# A minibinder against a Blattabacterium putative pre-16S rRNA nuclease

The target is a putative pre-16S rRNA nuclease from Blattabacterium.

Target sequence: MAKILGIDYGKIITGLSITDVKQIFAFGLNAIPTKNLMNFLEYFLVYEKIEKIVVGLPKKLNNQKEILIESEIQKFINKFQMKYPKIIIERLDERFTSKMAFDTMIKLGLKKKKRRKKVILNQISATIILQSYLTKKEKKINNS

Starting binder: DDDDDDDDDEIRVAMYKNGKGEIPVVVLKKKKGEDDYEVIYNSDPDMSEETEKRIKDFFKKYQ

This is the structural model for those sequences.
């Protein structure tokens, strides 16, 4: 069994998450600048065996900015698949993920001192995306 | 306080499905220069010491 990587693609900052080998936990990783995403993955995949990457859908698909972000996501996916054709790419509708991430930040009190930095929010969002995928996968296997 | 502003504490998040079918959130912090993560939030009051250790060990490996 190999790990699954979660990606919350943002225009400036991309959130990352990863499972353990048994795919029981979803762990948040450091968010990174989106411009560095491909280089990060090239480095990361030397040391980690990833079978699948789950990429979230843009949150507001009727917004011009979100349409442009989806175009960037597709360009990223195409480039990545050309280099790593054996790694499966899946998309997850995560329109409600922002609410869960925001609620988590409130519970933590991280709003103090502007610790709602996009890096932390994106890390939480990427973890929620990955956990939502694992939950959906489990339902399909066990009972749909 | 300049030292408090962006003090570079690492914040980590983990999620898992517990035995009740719930999906708790665990948040950990590590101060700059320290080796260990401290749980600062946990929505599962029944989280086992083994689960906590597995989460902490994972993040120590991903430094």
């Amino acid at each position: 069994m190999a790990k699954i990587l979660g990606i919350d693609y943002g225009k400036i900052i991309t959130g990352l998450s990863i499972t353990d080998v048994k795919q029981i936990f979803a762990f948040g990783l450091n968010a990174i600048p989106t411009k560095n995403l491909m280089n990060f993955l090239e480095y990361f995949l030397v040391y980690e065996k990833i079978e699948k990457i789950v990429v979230g859908l843009p949150k507001k698909l009727n917004n011009q900015k979100e349409i442009l972000i989806e175009s960037e996501i597709q360009k990223f996916i195409n480039k990545f698949q050309m280099k790593y054709p054996k790694i499966i790419i899946e998309r997850l509708d995560e329109r409600f993920t922002s609410k869960m991430a925001f609620d988590t930040m409130i519970k933590l009190g991280l709003k103090k001192k502007k610790r709602r930095k996009k890096v932390i929010l994106n890390q939480i969002s990427a973890t929620i995306i990955l956990q939502s995928y694992l939950t959906k996968k489990e339902k399909k296997i066990n009972n749909s | 306080d300049d030292d408090d502003d962006d003090d570079d504490d690492e914040i980590r998040v983990a999620m898992y499905k517990n035995g009740k079918g719930e999906i708790p959130v665990v948040v950990l912090k590590k101060k700059k220069g320290e080796d260990d993560y401290e749980v600062i939030y946990n929505s599962d009051p029944d989280m086992s010491e083994e689960t906590e250790k597995r989460i902490k060990d994972f993040f120590k490996k991903y430094q």

Every structure and every change in binding described here is a computational prediction rather than a measurement.

## The binder's first strand and its neighbours

The first candidate puts phenylalanine in place of the binder's Arg12, which hydrogen-bonds to the target's Asn30, and leucine in place of Val25, which grazes target Thr104. Predicted affinity is essentially unchanged, so the starting design remains the template for further edits. Phe12 finds no lasting partner, and Leu25 only brushes the target. The arginine's hydrogen bond looks dispensable.

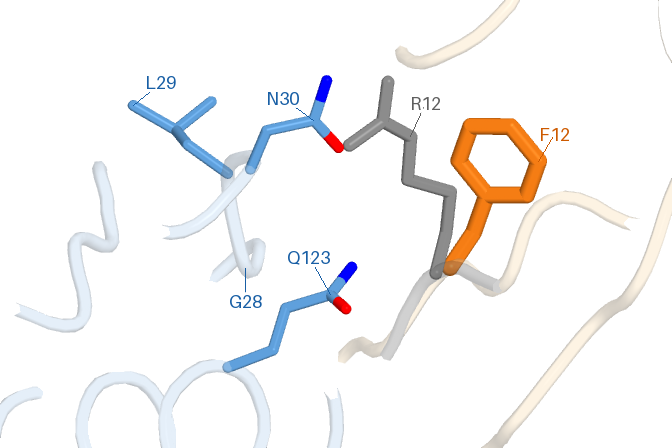
Phenylalanine in place of Arg12 near target Leu29 and Asn30, with the old side chain gray, the new one orange and target residues blue. Dashes in these pictures mark polar contacts in a single prediction; only those that persist from model to model count as bonds in the text.

The next has leucine in place of Arg12, glutamine in place of Met15, tryptophan in place of Phe59 and valine in place of Tyr62. Met15 pairs its backbone with target Ala26 and lies against the target's helical Thr127, Ile128 and Gln131. Phe59 rests on target Phe27, while Tyr62 hydrogen-bonds to target Lys3 and Glu48 and touches Leu29 and Phe44.

This candidate is predicted to bind far more weakly. Leu12 reaches target Phe27, but Trp59 and Val62 lose hold of the target. Gln15 keeps the methionine's contacts and adds a hydrogen bond, though a polar amide may suit that partly hydrophobic site poorly.

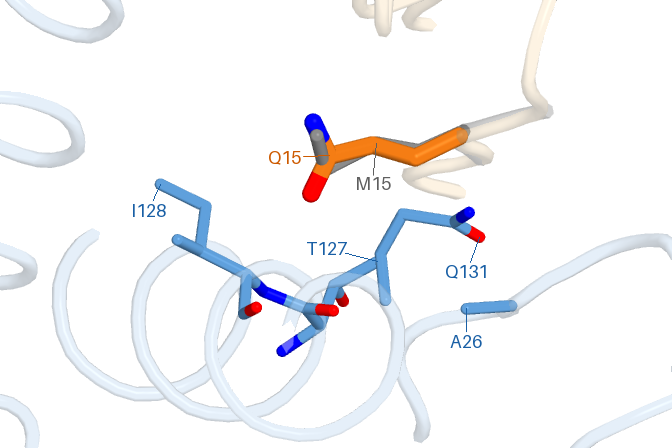
Glutamine in place of Met15, with target Ala26, Thr127, Ile128 and Gln131.

Another combines leucine in place of Ile11, phenylalanine in place of Val13, tyrosine in place of Met15 and glutamate in place of Tyr62. Ile11 contacts target Ile120 and Gln123; Val13 pairs with target Gly28 and sits against Ile124 and Thr127. Predicted affinity is lower. Leu11 and Glu62 make only glancing contact, whereas both new rings reach additional residues, Tyr15 hydrogen-bonding to target Thr104. Extra contact need not mean better fit, and the rings may crowd the target's helices.

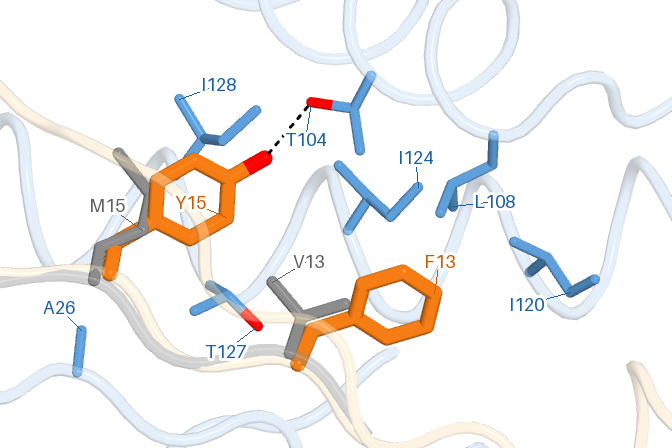
Tyrosine in place of Met15 and phenylalanine in place of Val13, with target Thr104, Leu108, Ile124 and Thr127.

Now proline goes in place of Tyr16, which lies on target Phe25, and glutamine in place of Tyr41, which covers target Lys107 and Leu108 from the binder's third strand. The candidate is far inferior by the computed score. Pro16 still meets Phe25, but Gln41 retains only Leu108, and the salt bridge from binder Arg54 to target Asp20 disappears. Proline lacks a backbone NH and may distort the strand; losing two aromatic rings could also matter.

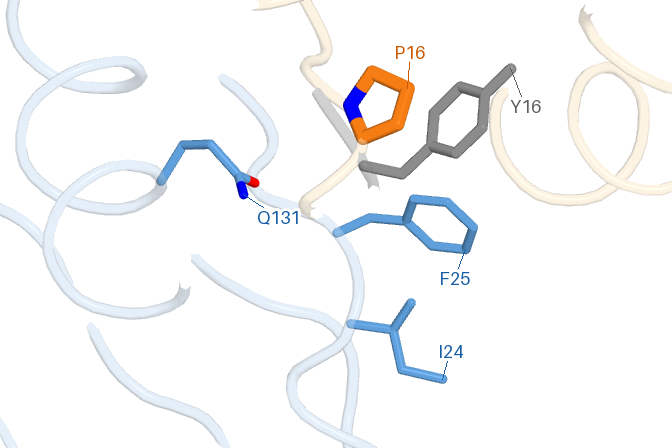
Proline in place of Tyr16, beside target Ile24, Phe25 and Gln131.

With glutamine in place of Val13, against target Ile124 and Thr127, and leucine in place of Phe59, on target Phe27, predicted affinity holds level. The template stays. Gln13 preserves the backbone pairing and touches target Gln123 and Ile124, while Leu59 still reaches Phe27. The Arg54 salt bridge goes here too, so its loss alone probably does not explain the previous result.

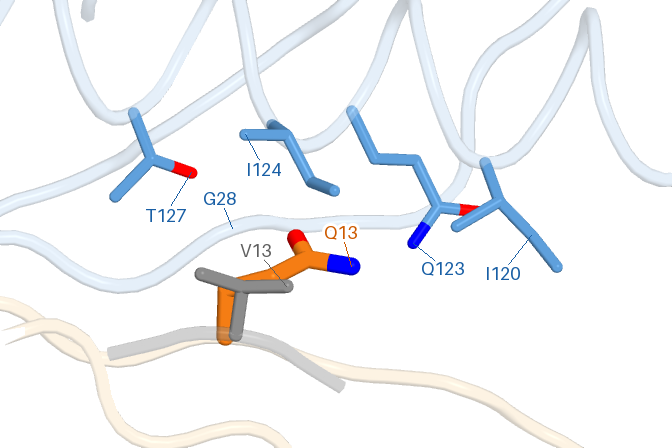
Glutamine in place of Val13, with target Gly28, Gln123, Ile124 and Thr127.

The following candidate has tyrosine in place of both Asp4 and Asp9, isoleucine in place of Ala14 and histidine in place of Met15. In the N-terminal tail, Asp4 forms a salt bridge with target Lys113 and Asp9 has no settled partner; on the strand, Ala14 touches target Phe27 and Met15 lies along the target's helix.

Binding is predicted to be much weaker. The tyrosines lean on the target's basic side chains, Ile14 adds target Phe25, and His15 hydrogen-bonds to target Thr127. The lost salt bridge or newly close like charges may contribute, but this is again a poorer candidate lacking Met15.

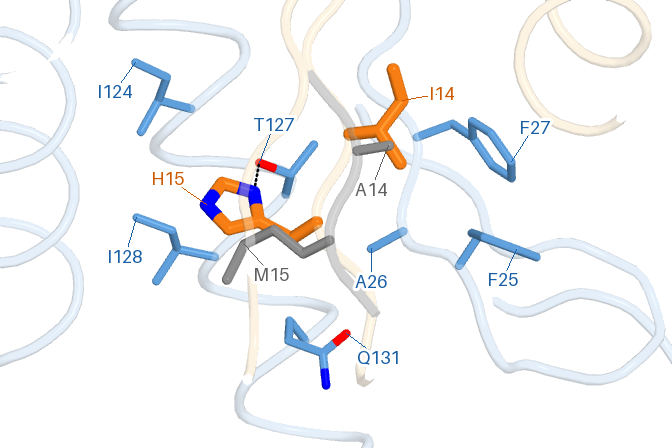
Histidine in place of Met15 and isoleucine in place of Ala14, with target Phe25, Phe27, Thr127 and Ile128.

## The binder's helix

Here tyrosine stands in place of Phe59, on target Phe27, and lysine in place of Tyr62, which spans target Lys3, Leu29, Phe44 and Glu48. The candidate is comparable by the computed score and is not kept. Tyr59 maintains the ring contact and adds a hydrogen bond to the backbone of target Gly28; Lys62 holds nothing steadily. Either gain and loss cancel, or Tyr62 contributes less than its contacts suggest.

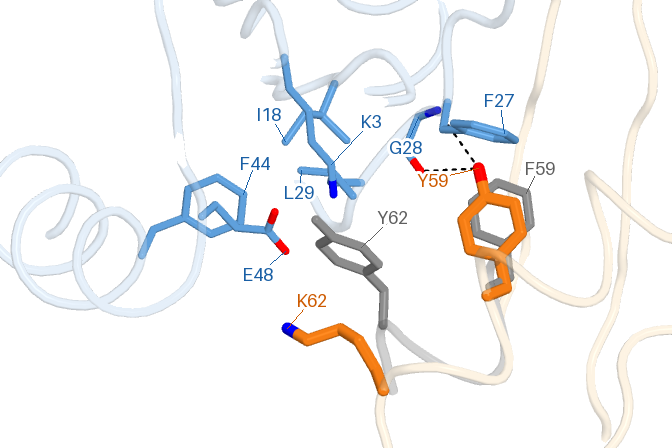
Lysine in place of Tyr62 and tyrosine in place of Phe59, with target Phe27, Gly28, Leu29 and Glu48.

Next come valine in place of Ile11, threonine in place of Tyr41, isoleucine in place of Phe58 and tryptophan in place of Phe59. Ile11 touches target Ile120, Tyr41 covers target Lys107 and Leu108, and the phenylalanines share target Phe27, with Phe58 also reaching Ile18. Predicted affinity is much lower. The Ile120, Lys107 and Ile18 contacts of those residues vanish, and Trp59 again fails to settle on the target. Hydrophobic packing seems to suffer in several places at once.

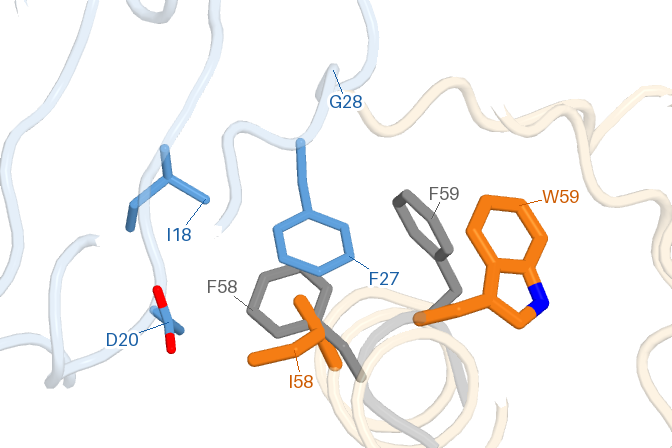
Isoleucine in place of Phe58 and tryptophan in place of Phe59, with target Ile18, Asp20 and Phe27.

A further candidate carries arginine in place of Asp6, which has no regular partner, and threonine in place of Tyr62, with its hydrogen bonds to target Lys3 and Glu48. It is predicted to bind about as tightly as the template, which stays. Neither new residue engages the target, strengthening the inference that Tyr62 is expendable.

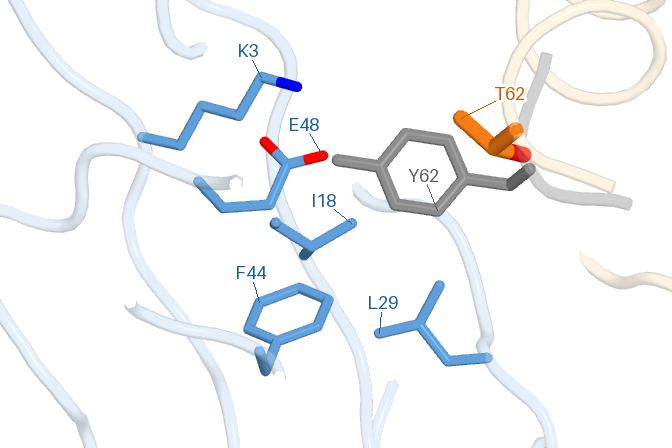
Threonine in place of Tyr62, with target Lys3, Leu29, Phe44 and Glu48.

## The acidic tail and the strand pairing

This candidate has asparagine in place of Asp1, isoleucine in place of Asp5, threonine in place of Ser43 and tyrosine in place of Phe59. Of the old residues, only Phe59 consistently touches the target, at Phe27. Predicted affinity is higher, and all four edits pass into the new template.

Ile5 lies against target Arg116, while Asn1 and Thr43 stay free. Tyr59 keeps Phe27 and again hydrogen-bonds to the Gly28 backbone, a plausible way to anchor a ring beside the paired strands. It brought no net gain alongside Lys62, however, and cannot take sole credit.

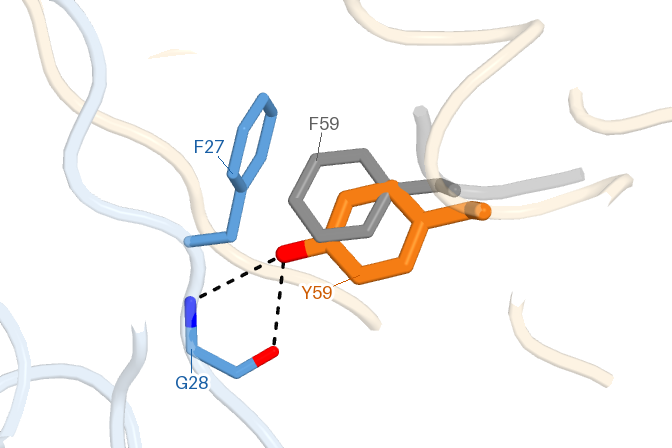
Tyrosine in place of Phe59, with target Phe27 and Gly28.

On that template, arginine goes in place of Asp2, which is unengaged, and tyrosine in place of Asp7, which forms a salt bridge with target Arg115. Predicted affinity scarcely moves, and neither edit is retained. Arg2 stays free and Tyr7 merely skims target Arg116. An exposed salt bridge from a presumably flexible tail may be worth little.

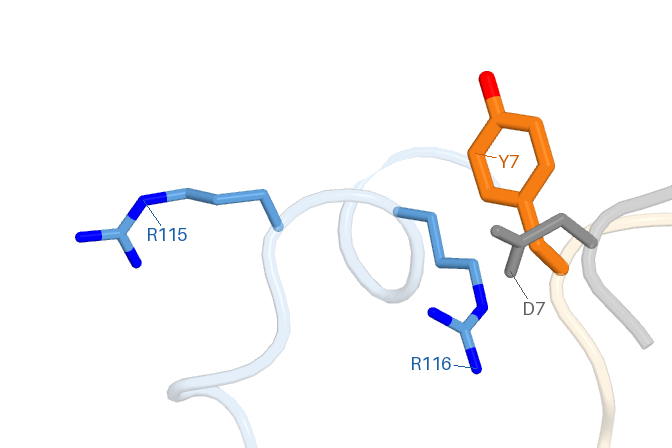
Tyrosine in place of Asp7, near target Arg115 and Arg116.

Then comes tryptophan in place of Met15, against target Thr127, Ile128 and Gln131, with alanine in place of Tyr59, which holds target Phe27 and Gly28. By the computed score, this pair is greatly inferior. Trp15 keeps the backbone pairing but loses Ile128; Ala59 still touches Phe27 but cannot make the hydrogen bond. One side chain is probably too bulky and the other too small, though their effects cannot be separated.

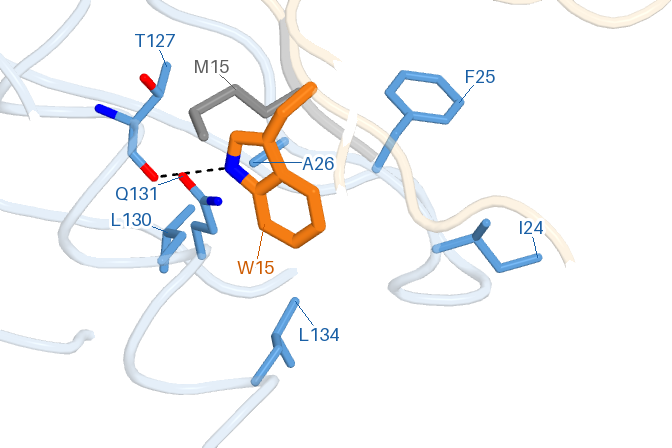
Tryptophan in place of Met15, with target Ala26, Thr127 and Gln131.

Phenylalanine in place of Arg12 returns, again removing the side chain that hydrogen-bonds to target Asn30, now with threonine in place of Asn42, a third-strand residue without steady target contact. The candidate is predicted to bind more tightly and becomes the template, with both edits.

This time Phe12 settles against target Leu29 and Asn30, which it did not do in the starting background. Thr42 stays off the interface, although a β-branched residue may stabilize its strand. Either edit could be responsible.

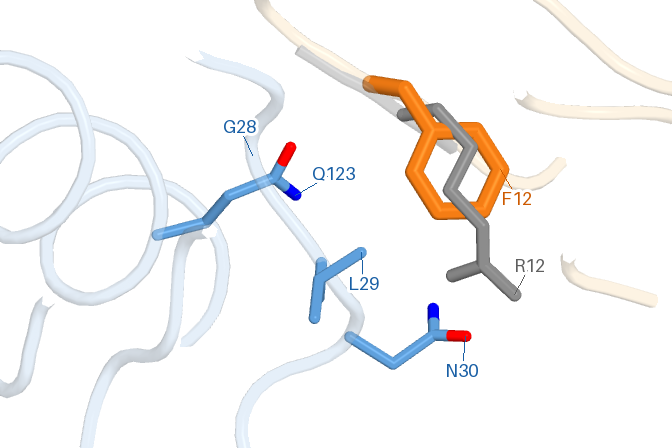
Phenylalanine in place of Arg12, with target Gly28, Leu29 and Asn30.

## Around the target's Phe27, Leu29 and Arg116

The next edits are aspartate in place of Glu10, which brushes target Asn30 and Arg116, and aspartate in place of Tyr59, on target Phe27 and Gly28. Predicted affinity is far lower. Asp10 still grazes Arg116, but Asp59 hardly reaches Phe27, and binder Phe12 and Phe58 both lose target Leu29. A short, charged side chain in this hydrophobic cluster is the likelier culprit.

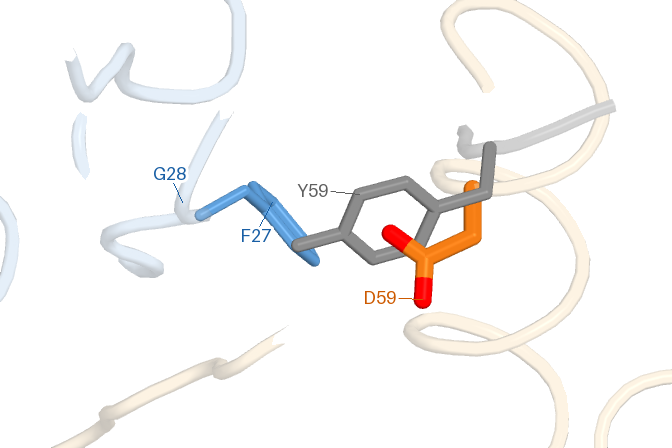
Aspartate in place of Tyr59, with target Phe27 and Gly28.

Another candidate puts leucine in place of Ile11, now held by a backbone hydrogen bond to target Gln123, and proline in place of Ile23, a loop residue on target Gln131. Predicted binding is much the same, leaving the template unchanged. Both contacts survive, although binder Phe12 slips off target Leu29. A backbone bond can plausibly tolerate such a conservative swap.

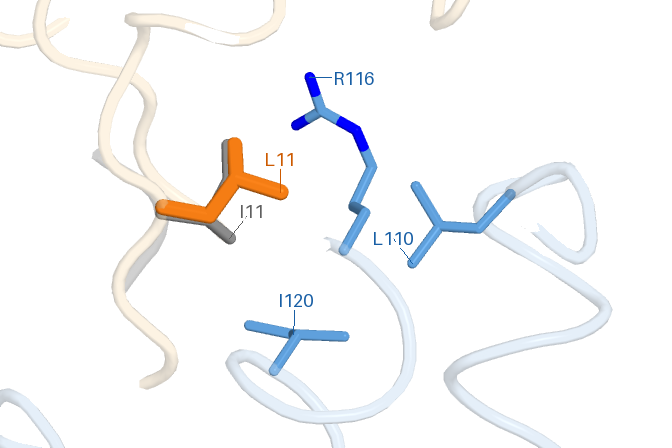
Leucine in place of Ile11, near target Leu110, Arg116 and Ile120.

Now glutamate stands in place of Asp7, methionine in place of Asp9, phenylalanine in place of Tyr59 and methionine in place of Gln63. Both aspartates have backbone hydrogen bonds with target Arg116, Tyr59 bonds to target Gly28, and Gln63 skims target Asn30. The candidate is predicted to bind more weakly.

Met9 keeps its bond, but Glu7 and Phe59 lose theirs. Met63 takes up target Leu29, while binder Phe12 loses both Leu29 and Asn30. The result fits a useful role for the Tyr59 hydroxyl without isolating it.

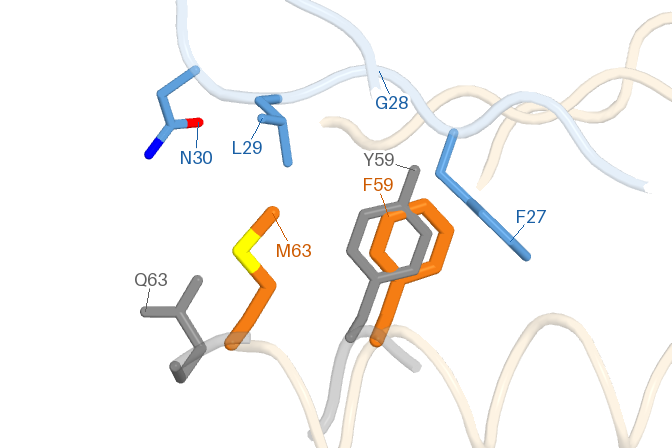
Phenylalanine in place of Tyr59 and methionine in place of Gln63, with target Phe27, Gly28, Leu29 and Asn30.

With leucine in place of Val25, just reaching target Thr104, and methionine in place of Tyr62, now resting on target Leu29, the candidate is level by the computed score and is set aside. Leu25 meets Thr104 more fully and Met62 shifts to target Phe44. Both positions appear tolerant.

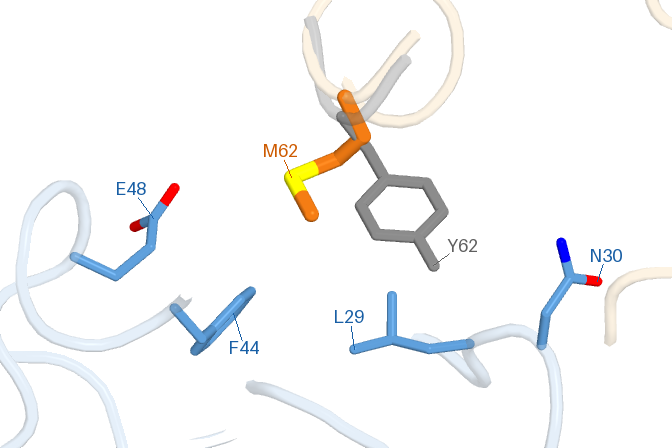
Methionine in place of Tyr62, with target Leu29, Phe44 and Glu48.

A candidate with asparagine in place of Asp3, which has no steady partner, and glycine in place of Asp6, whose backbone bond is with target Arg116, shows no appreciable change in predicted affinity. The template stands. Asn3 remains free and Gly6 preserves the bond, which suggests that neither carboxylate is needed.

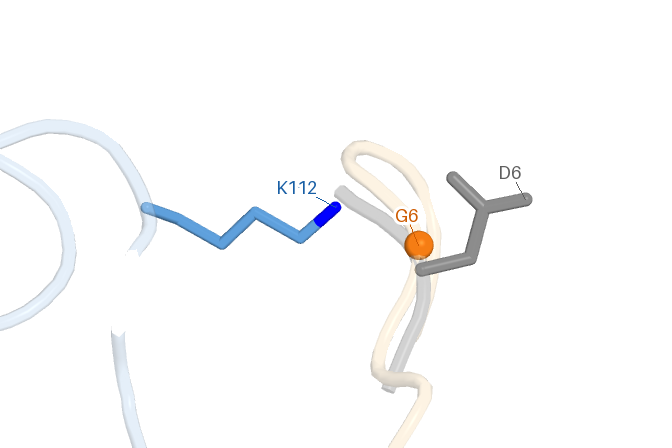
Glycine in place of Asp6, near target Lys112.

## What the target wants from a binder

The best design overall is the last template, carrying Asn1, Ile5, Phe12, Thr42, Thr43 and Tyr59. It is predicted to bind more tightly than the start, with a confidently modelled interface.

Final binder: NDDDIDDDDEIFVAMYKNGKGEIPVVVLKKKKGEDDYEVIYTTDPDMSEETEKRIKDFYKKYQ

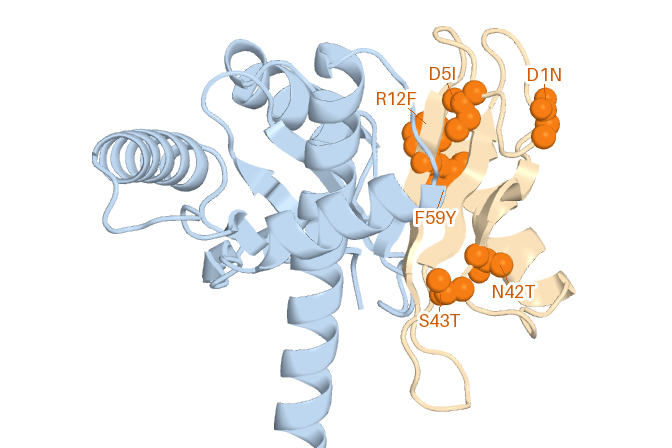
The whole final complex, with the target pale blue, the binder pale orange and side chains that differ from the start shown as orange spheres.

The predictions favor a binder strand that pairs, through positions 13 and 15, with the target's Gly28 and Ala26. They favor flexible, nonpolar methionine at 15: every candidate with glutamine, histidine, tyrosine or tryptophan there fares worse, though always alongside other edits. Position 13 accepts valine or glutamine, and phenylalanine at 12 can cover target Leu29.

The target's Phe25 and Phe27 appear to want hydrophobic cover, supplied by binder Ala14, Tyr16, Ile55, Phe58 and Tyr59. At 59 the predictions favor tyrosine, which also reaches the Gly28 backbone; leucine is tolerated, while tryptophan, alanine and aspartate occur only in much poorer candidates. Binder Tyr41 seems worth keeping over target Lys107 and Leu108. Positions 25 and 62 and much of the tail allow more freedom.

On this evidence, the things to avoid are proline in the pairing strand, bulky rings at 13 and 15, and charge or lost packing beside the target's Phe27.